Interviewer: The target is a cupin domain-containing protein from Zhongshania: MMTKHQIATECLVLGPDQSATPVSVSPSLYQDLDLRFNDFKQHNLVALHHFDSDWQRWEIHPHGEEMVMLLEGEITVVLETPFGEQCQKLSSAGDYVVIPRNTWHTARTNTLAKVLFITPGEGTQHRAGE

The starting minibinder is: EEEELSEEEEEEIKEIIKEYYENIMKKGYGFGGAAVFNPSSFAYLILAYLKKKFSGVSFELVLEFYEELLEKLRL

Computed backbone of the complex, before any changes:
């Protein structure tokens, strides 16, 4: 029986066997994801987040590409490259980018934005922003 | 409309907020790793879980408790 889910309150895990598994948000979410899904090797997490200011950290996903899709508001996705920062502004619902693997990135906004992510979580690292 | 939270419920909510924060700081990746550094983003992330457990919890209360946590950690 097919059941209805809400991306605002549940995540969806996409597995290497093409499975799609809803997961409820909880205080132990990331520990549970690692335990249930083989340290998130070859998995993607589909999740919705809200932002109303610049991210304070940079992220890197060494083992996959990340989709970042705007659903409401606006954001600027920023990549760190050997040639400096590369920016892409998302301003219409449905605008999206694919962030290359192993690329430091962050996002900037001054308004409330709703953003959908498909994240290859294995090995993700964070770094302070400046 | 809004039910009042007991002191016990408020303390439980604060413990849940702290647990979530620590889990994200230790193991966070992708979308969630950035959210802990934006209080409204964090409050929004956990609010759905808290509303399932507590009938009196609001976004503003979660934001207040999370900002209290962040202030203590800076010390």
């Amino acid at each position: 029986m097919m059941t209805k889910h809400q991306i605002a309150t549940e995540c969806l895990v996409l597995g290497p066997d093409q499975s799609a598994t809803p997961v409820s948000v909880s205080p132990s979410l990331y520990q549970d994801l690692d335990l249930r899904f083989n340290d998130f090797k070859q998995h993607n997490l589909v999740a919705l987040h809200h932002f109303d200011s610049d991210w304070q950290r940079w992220e890197i996903h060494p083992h996959g590409e990340e989709m970042v899709m705007l659903l409401e508001g606006e954001i600027t996705v920023v990549l760190e490259t050997p040639f400096g920062e590369q920016c892409q502004k998302l301003s219409s619902a449905g605008d999206y980018v694919v962030i290359p693997r192993n690329t430091w990135h962050t996002a900037r906004t001054n308004t409330l934005a709703k953003v959908l992510f498909i994240t290859p979580g294995e090995g993700t690292q964070h770094r302070a922003g400046e | 409309e809004e039910e009042e939270l007991s002191e016990e419920e408020e303390e439980e909510i604060k413990e849940i907020i702290k647990e979530y924060y620590e889990n994200i700081m230790k193991k966070g990746y992708g979308f969630g790793g950035a959210a802990v550094f934006n209080p409204s983003s964090f409050a929004y992330l956990i609010l759905a879980y808290l509303k399932k457990k507590f009938s009196g919890v609001s976004f503003e209360l979660v934001l207040e408790f999370y900002e209290e946590l962040l202030e203590k950690l800076r010390l």

Designer: All structures and binding changes here are computed predictions, unconfirmed by measurement.

Interviewer: The first design swaps Y29L and F31Y. Both old rings touch target Tyr30, and binder Phe31 also reaches target His49 and Phe117. What happens?

Designer: Predicted affinity is about level, so the start remains the template, the design we build on. The pose shifts, with binder Leu29 meeting target His126 and binder Tyr31 hydrogen-bonding to the backbone of target Asp34. Gains may offset losses.

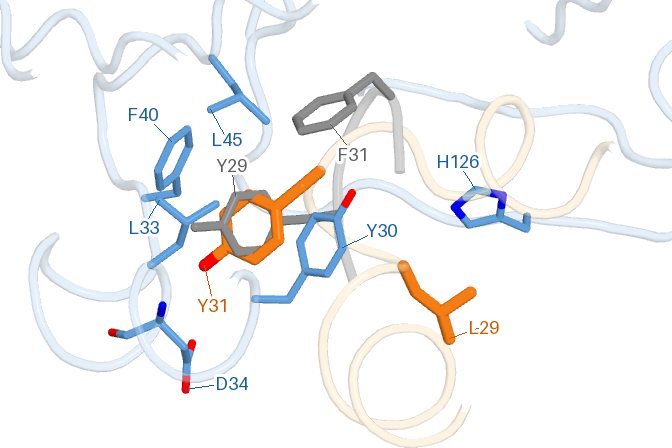
F31Y and Y29L, with old side chains gray, new ones orange, and target residues including Tyr30, Asp34 and His126 blue. Each close-up shows one of several predicted models, with close polar atoms joined by dashes; the description keeps to bonds found in a majority of the models.

Interviewer: And Y29F with S40V? Binder Tyr29 lies against target Tyr30 and Phe40, while binder Ser40 hydrogen-bonds to target Asp52.

Designer: The pair is computed to be neutral and is left out. Phenylalanine keeps the tyrosine's neighbors and adds target Leu33 and Leu45, perhaps compensating for the bond valine cannot make.

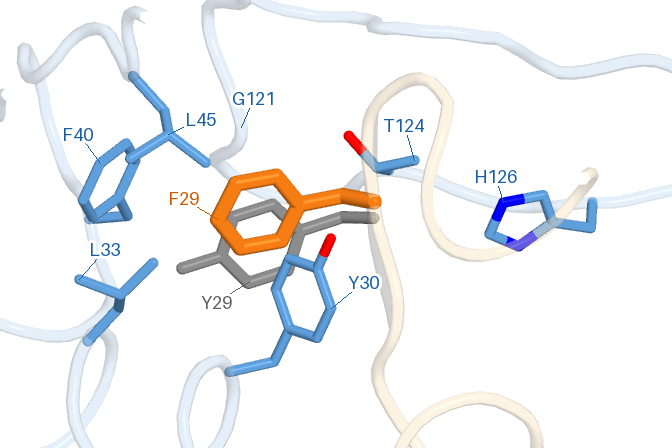
Y29F near target Tyr30, Leu33 and Phe40.

Interviewer: What about A35I, where the alanine has no steady contact?

Designer: Predicted affinity increases, making this the template. The isoleucine meets target His49 and the pose shifts. The larger hydrophobic group probably fills empty space.

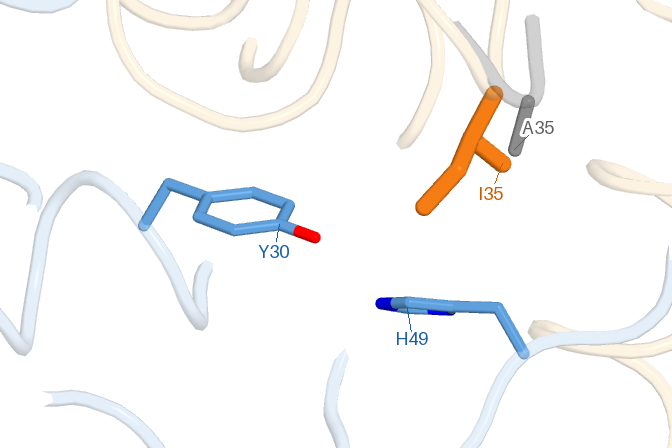
A35I near target Tyr30 and His49.

Interviewer: Next door, binder Ala34 touches target Trp55. What does A34I do?

Designer: It is superior by the score and joins the template. Isoleucine keeps that contact and adds target Phe51, Arg57, Glu59 and His126, suggesting a pocket that alanine underfills.

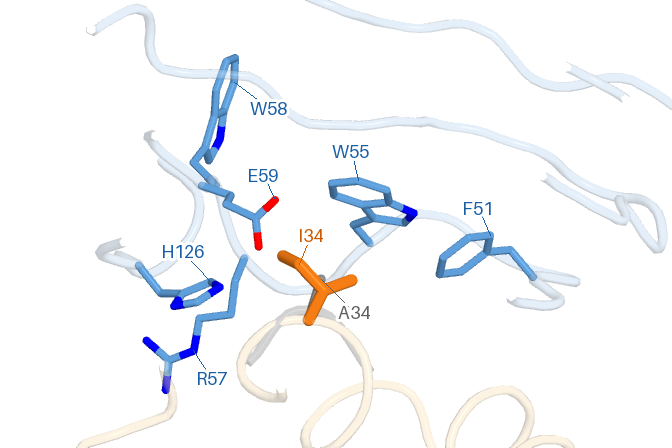
A34I among target Phe51, Trp55, Arg57 and His126.

Interviewer: How about K27H with F37H? Binder Lys27 forms a salt bridge with target Asp34, and binder Phe37 rests on target Gln56 and Arg57.

Designer: Predicted binding is stronger, and both swaps carry forward. Binder His27 touches target Gln31 without the salt bridge, while binder His37 hydrogen-bonds to target Arg57. That bond may help, but neither swap is assessed alone.

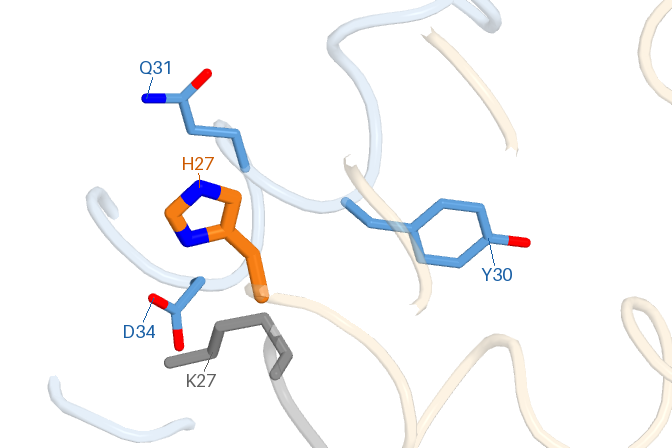
K27H near target Tyr30, Gln31 and Asp34.

Interviewer: Take Y20F with Y44E. Binder Tyr20 contacts target Ser26, Pro27 and Tyr30, and binder Tyr44 contacts target His50 and Leu112.

Designer: They are roughly even by the score, so the template stands. On the target, phenylalanine trades Tyr30 for Val25, and glutamate keeps only His50. Opposing effects could be hidden in the pair.

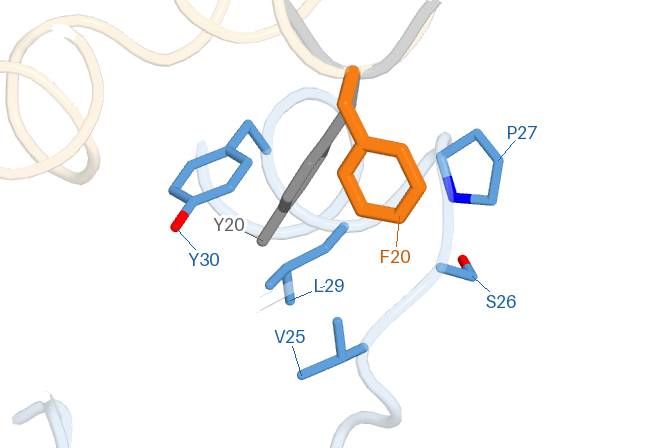
Y20F near target Val25, Ser26 and Pro27.

Interviewer: And G28V with I35Q? Binder Gly28 grazes target Tyr30, while binder Ile35 now sits against target His49 and Phe51.

Designer: Predicted affinity decreases, and neither is kept. Valine reaches target Asp34. Glutamine hydrogen-bonds to target His49 but leaves Phe51, and binder His37 loses its bond. Poorer hydrophobic packing may matter, though either swap could be responsible.

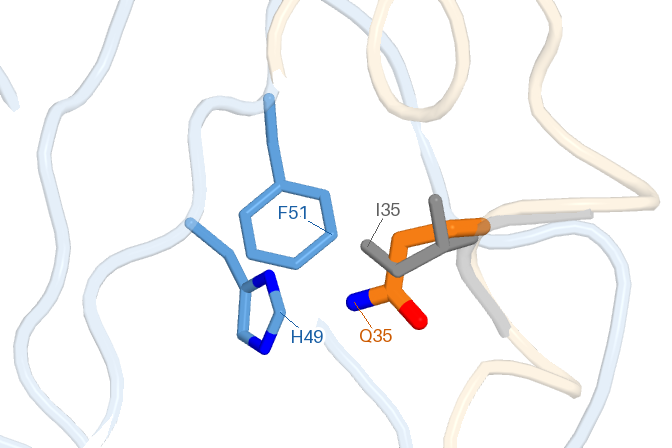
I35Q near target His49 and Phe51.

Interviewer: Binder Asn23 hydrogen-bonds to the backbone of target Pro27. What comes of N23D?

Designer: Predicted binding hardly changes, so asparagine stays. Aspartate bonds to the target backbone at Leu29, Tyr30 and Gln31, but the cost of stripping water from its charge may cancel the benefit.

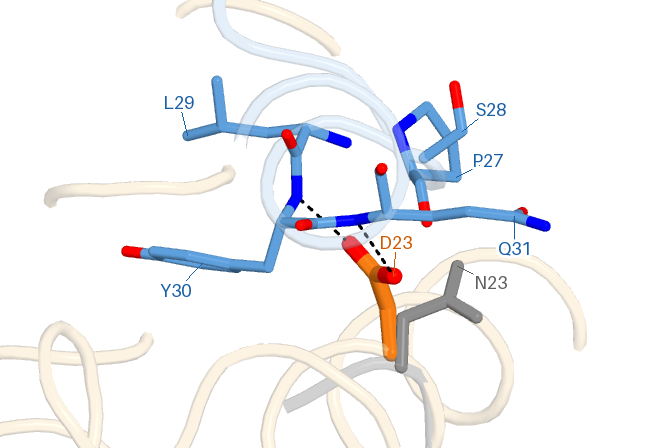
N23D beside target Pro27 through Gln31.

Interviewer: Binder Ser41 hydrogen-bonds to the backbone of target His50 and touches target Phe51. What about S41I?

Designer: Predicted binding is far weaker, and the swap is dropped. Isoleucine only brushes target His50. It has no hydroxyl for the bond, and its branched bulk probably fits poorly so near the backbone.

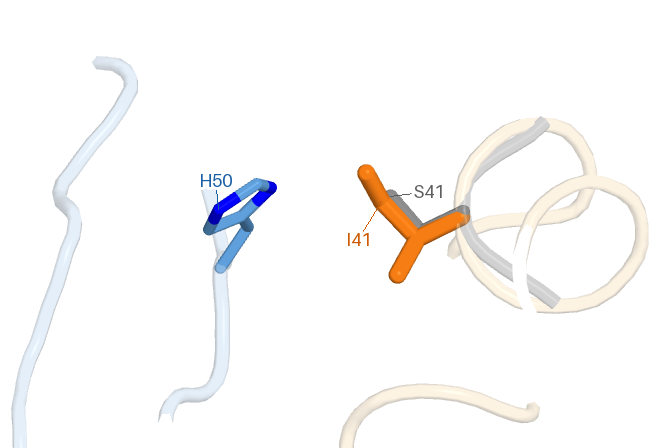
S41I near target His50.

Interviewer: How does Y44Q fare, replacing the ring against target His50 and Leu112?

Designer: It is inferior by the score, so tyrosine stays. Glutamine retains only target His50, and a flexible amide may cover that residue less well than a ring does.

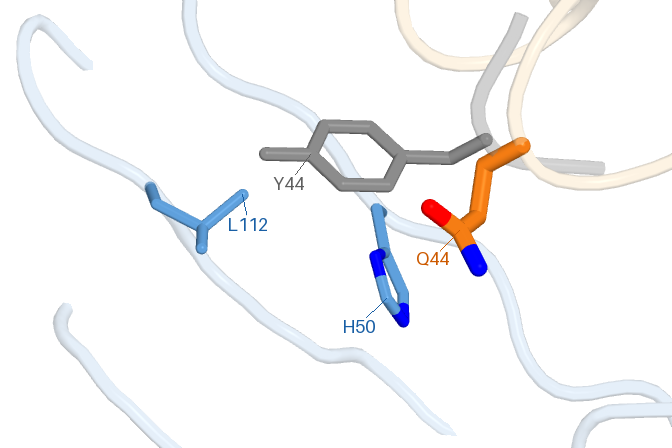
Y44Q near target His50 and Leu112.

Interviewer: Binder Ile34 currently contacts target Trp55, Arg57, Glu59 and His126. What happens with I34Y?

Designer: Predicted affinity decreases sharply, and the template is unchanged. Tyrosine gains target His49 and Phe51 but loses Arg57, while binder Ile35 comes off target Phe51. The ring may crowd its neighbor.

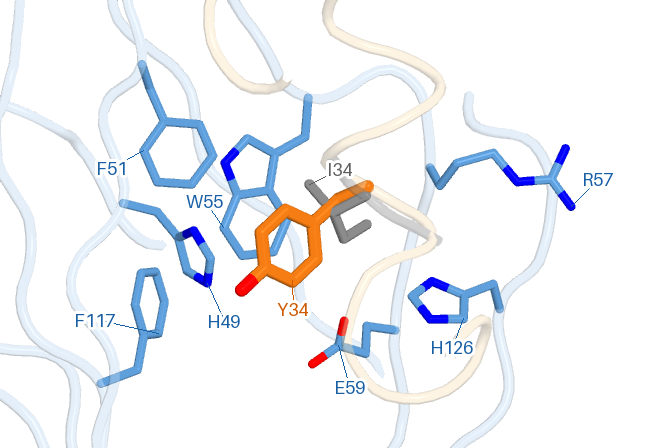
I34Y among target His49, Phe51 and Trp55.

Interviewer: And F31P? That phenylalanine now nestles against target Tyr30, Leu33 and Phe40.

Designer: The swap is computed to be unfavorable and is set aside. Proline contacts target His49, Phe117 and Thr119 instead. Leaving the aromatic cluster is probably costly, and proline may also distort the binder's helix.

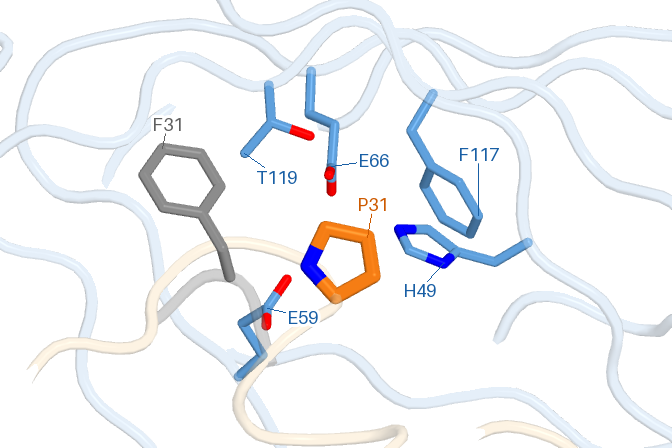
F31P near target His49, Phe117 and Thr119.

Interviewer: What about I34F, at the isoleucine between target Trp55, Arg57, Glu59 and His126?

Designer: Predicted binding is weaker, so isoleucine remains. The ring gains target Phe51 but loses Arg57 and His126, and binder Ile35 again parts from target Phe51. With both aromatics, shape seems to be the problem.

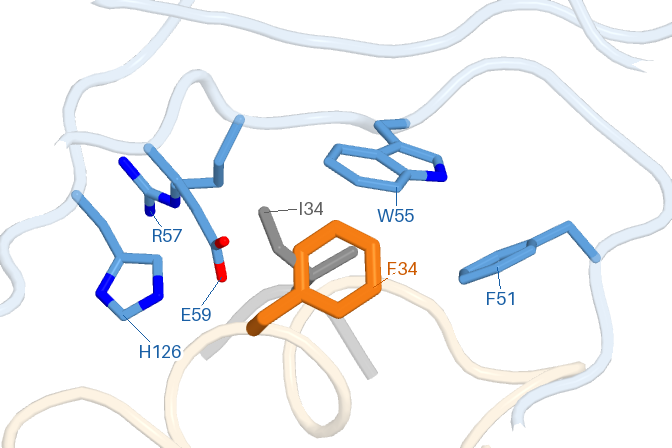
I34F among target Phe51, Trp55 and Glu59.

Interviewer: How about Y44H, where tyrosine touches target His50 and Leu112?

Designer: It roughly ties by the score and is not adopted. Like glutamine, histidine keeps only target His50, which suggests that a flat ring matters more than reaching target Leu112.

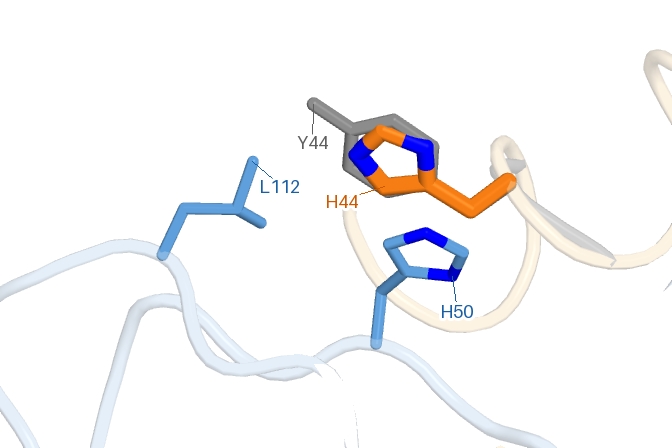
Y44H near target His50 and Leu112.

Interviewer: Consider H27S with F31S. Binder His27 touches target Gln31, and binder Phe31 touches target Tyr30, Leu33 and Phe40.

Designer: This design is inferior by the score and goes no further. Binder Ser27 hydrogen-bonds to target Asp34, but binder Ser31 makes only glancing contacts. Losing the ring is a plausible cause, consistent with the proline result, though the pair doesn't isolate it.

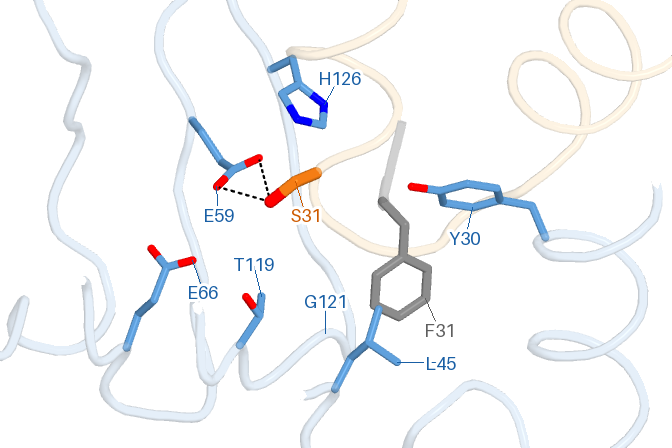
F31S near target Tyr30, Glu59 and His126.

Interviewer: And H27Y, replacing the histidine beside target Gln31?

Designer: Predicted affinity holds about steady, as does the template. Tyrosine adds target Tyr30 and Asp34, and the contacts don't explain why that brings no gain.

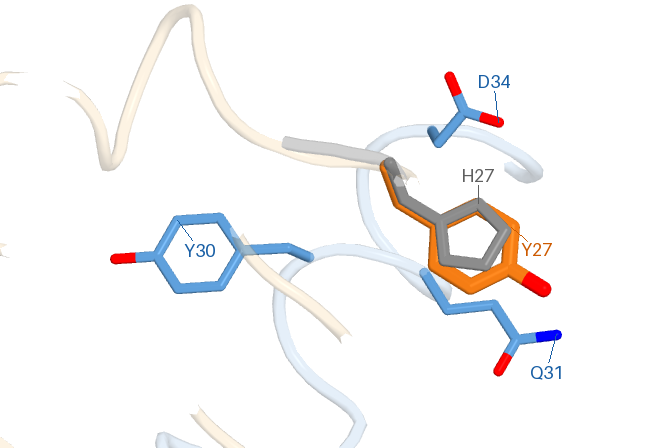
H27Y near target Tyr30, Gln31 and Asp34.

Interviewer: What does S41L do, at the serine bonded to the backbone of target His50?

Designer: It is computed to be strongly unfavorable, so serine stays. Leucine lies against target His49 and Phe51 but, like isoleucine, cannot make the bond. Hydrophobic bulk seems a poor substitute for a small hydroxyl here.

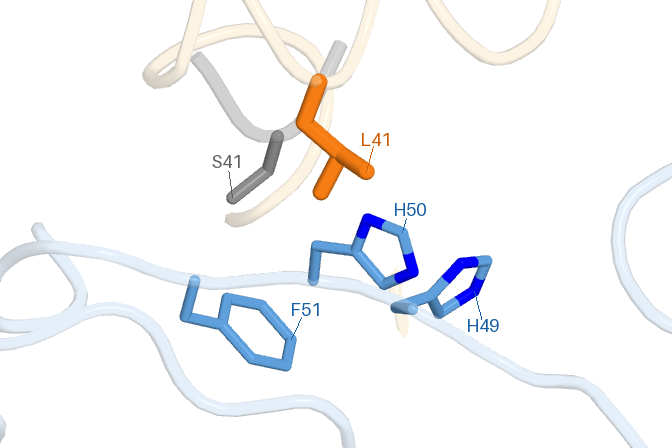
S41L near target His49, His50 and Phe51.

Interviewer: What about Y20F with A48P? Binder Tyr20 rests on target Ser26, Pro27 and Tyr30, while binder Ala48 skims target Ala8 and Thr9.

Designer: Predicted affinity increases, and both enter the template. Phenylalanine keeps target Pro27 and Tyr30, proline settles on target Thr9, and binder Ile16 regains target Pro27. The helices may seat better, but neither swap appears alone, so credit cannot be assigned.

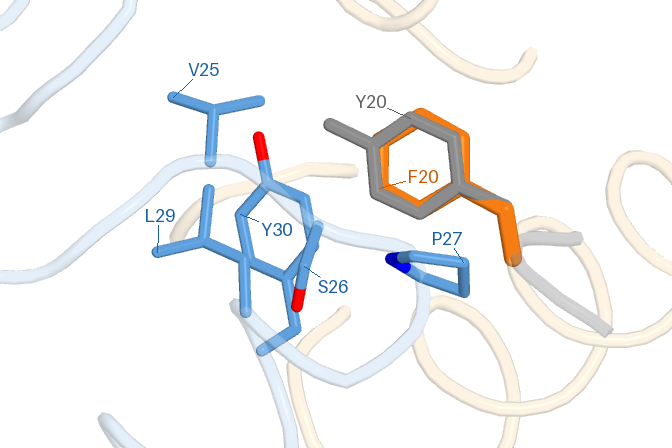
Y20F near target Pro27 and Tyr30.

Interviewer: Binder Gly33 scarcely reaches target Arg57 and His126. How does G33E fare?

Designer: It is computed to be about neutral, so glycine stays. Glutamate touches both and forms a salt bridge with the arginine, perhaps offset by desolvation and contacts lost elsewhere.

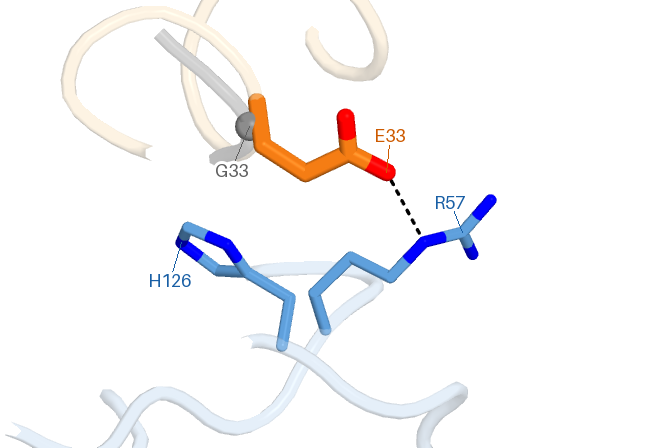
G33E near target Arg57 and His126.

Interviewer: Which design comes out best?

Designer: The one carrying Y20F, K27H, A34I, A35I, F37H and A48P. Its predicted binding is far stronger than the start's, and its interface is modelled with confidence.

Its sequence is: EEEELSEEEEEEIKEIIKEFYENIMKHGYGFGGIIVHNPSSFAYLILPYLKKKFSGVSFELVLEFYEELLEKLRL

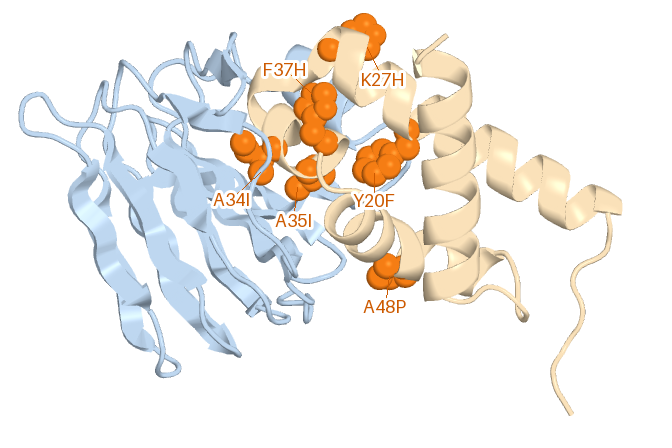
The final complex, with the target pale blue, the binder pale orange and the changed side chains as orange spheres.

Interviewer: So what does this target want from a binder?

Designer: The predictions favor isoleucine at binder positions 34 and 35, against target His49, Phe51 and Trp55, and a small hydrogen-bonding serine at 41, facing the backbone of target His50. They also favor rings at binder position 31, beside target Tyr30 and Phe40, and at 44, on target His50. Binder His27 with His37, and Phe20 with Pro48, are supported only as pairs.

On the binder, the predictions argue most strongly against bulky hydrophobics at 41 and tyrosine at 34, then against phenylalanine at 34, proline at 31 and glutamine at 44. Acidic side chains at 23 or 33 add polar contacts without a predicted gain.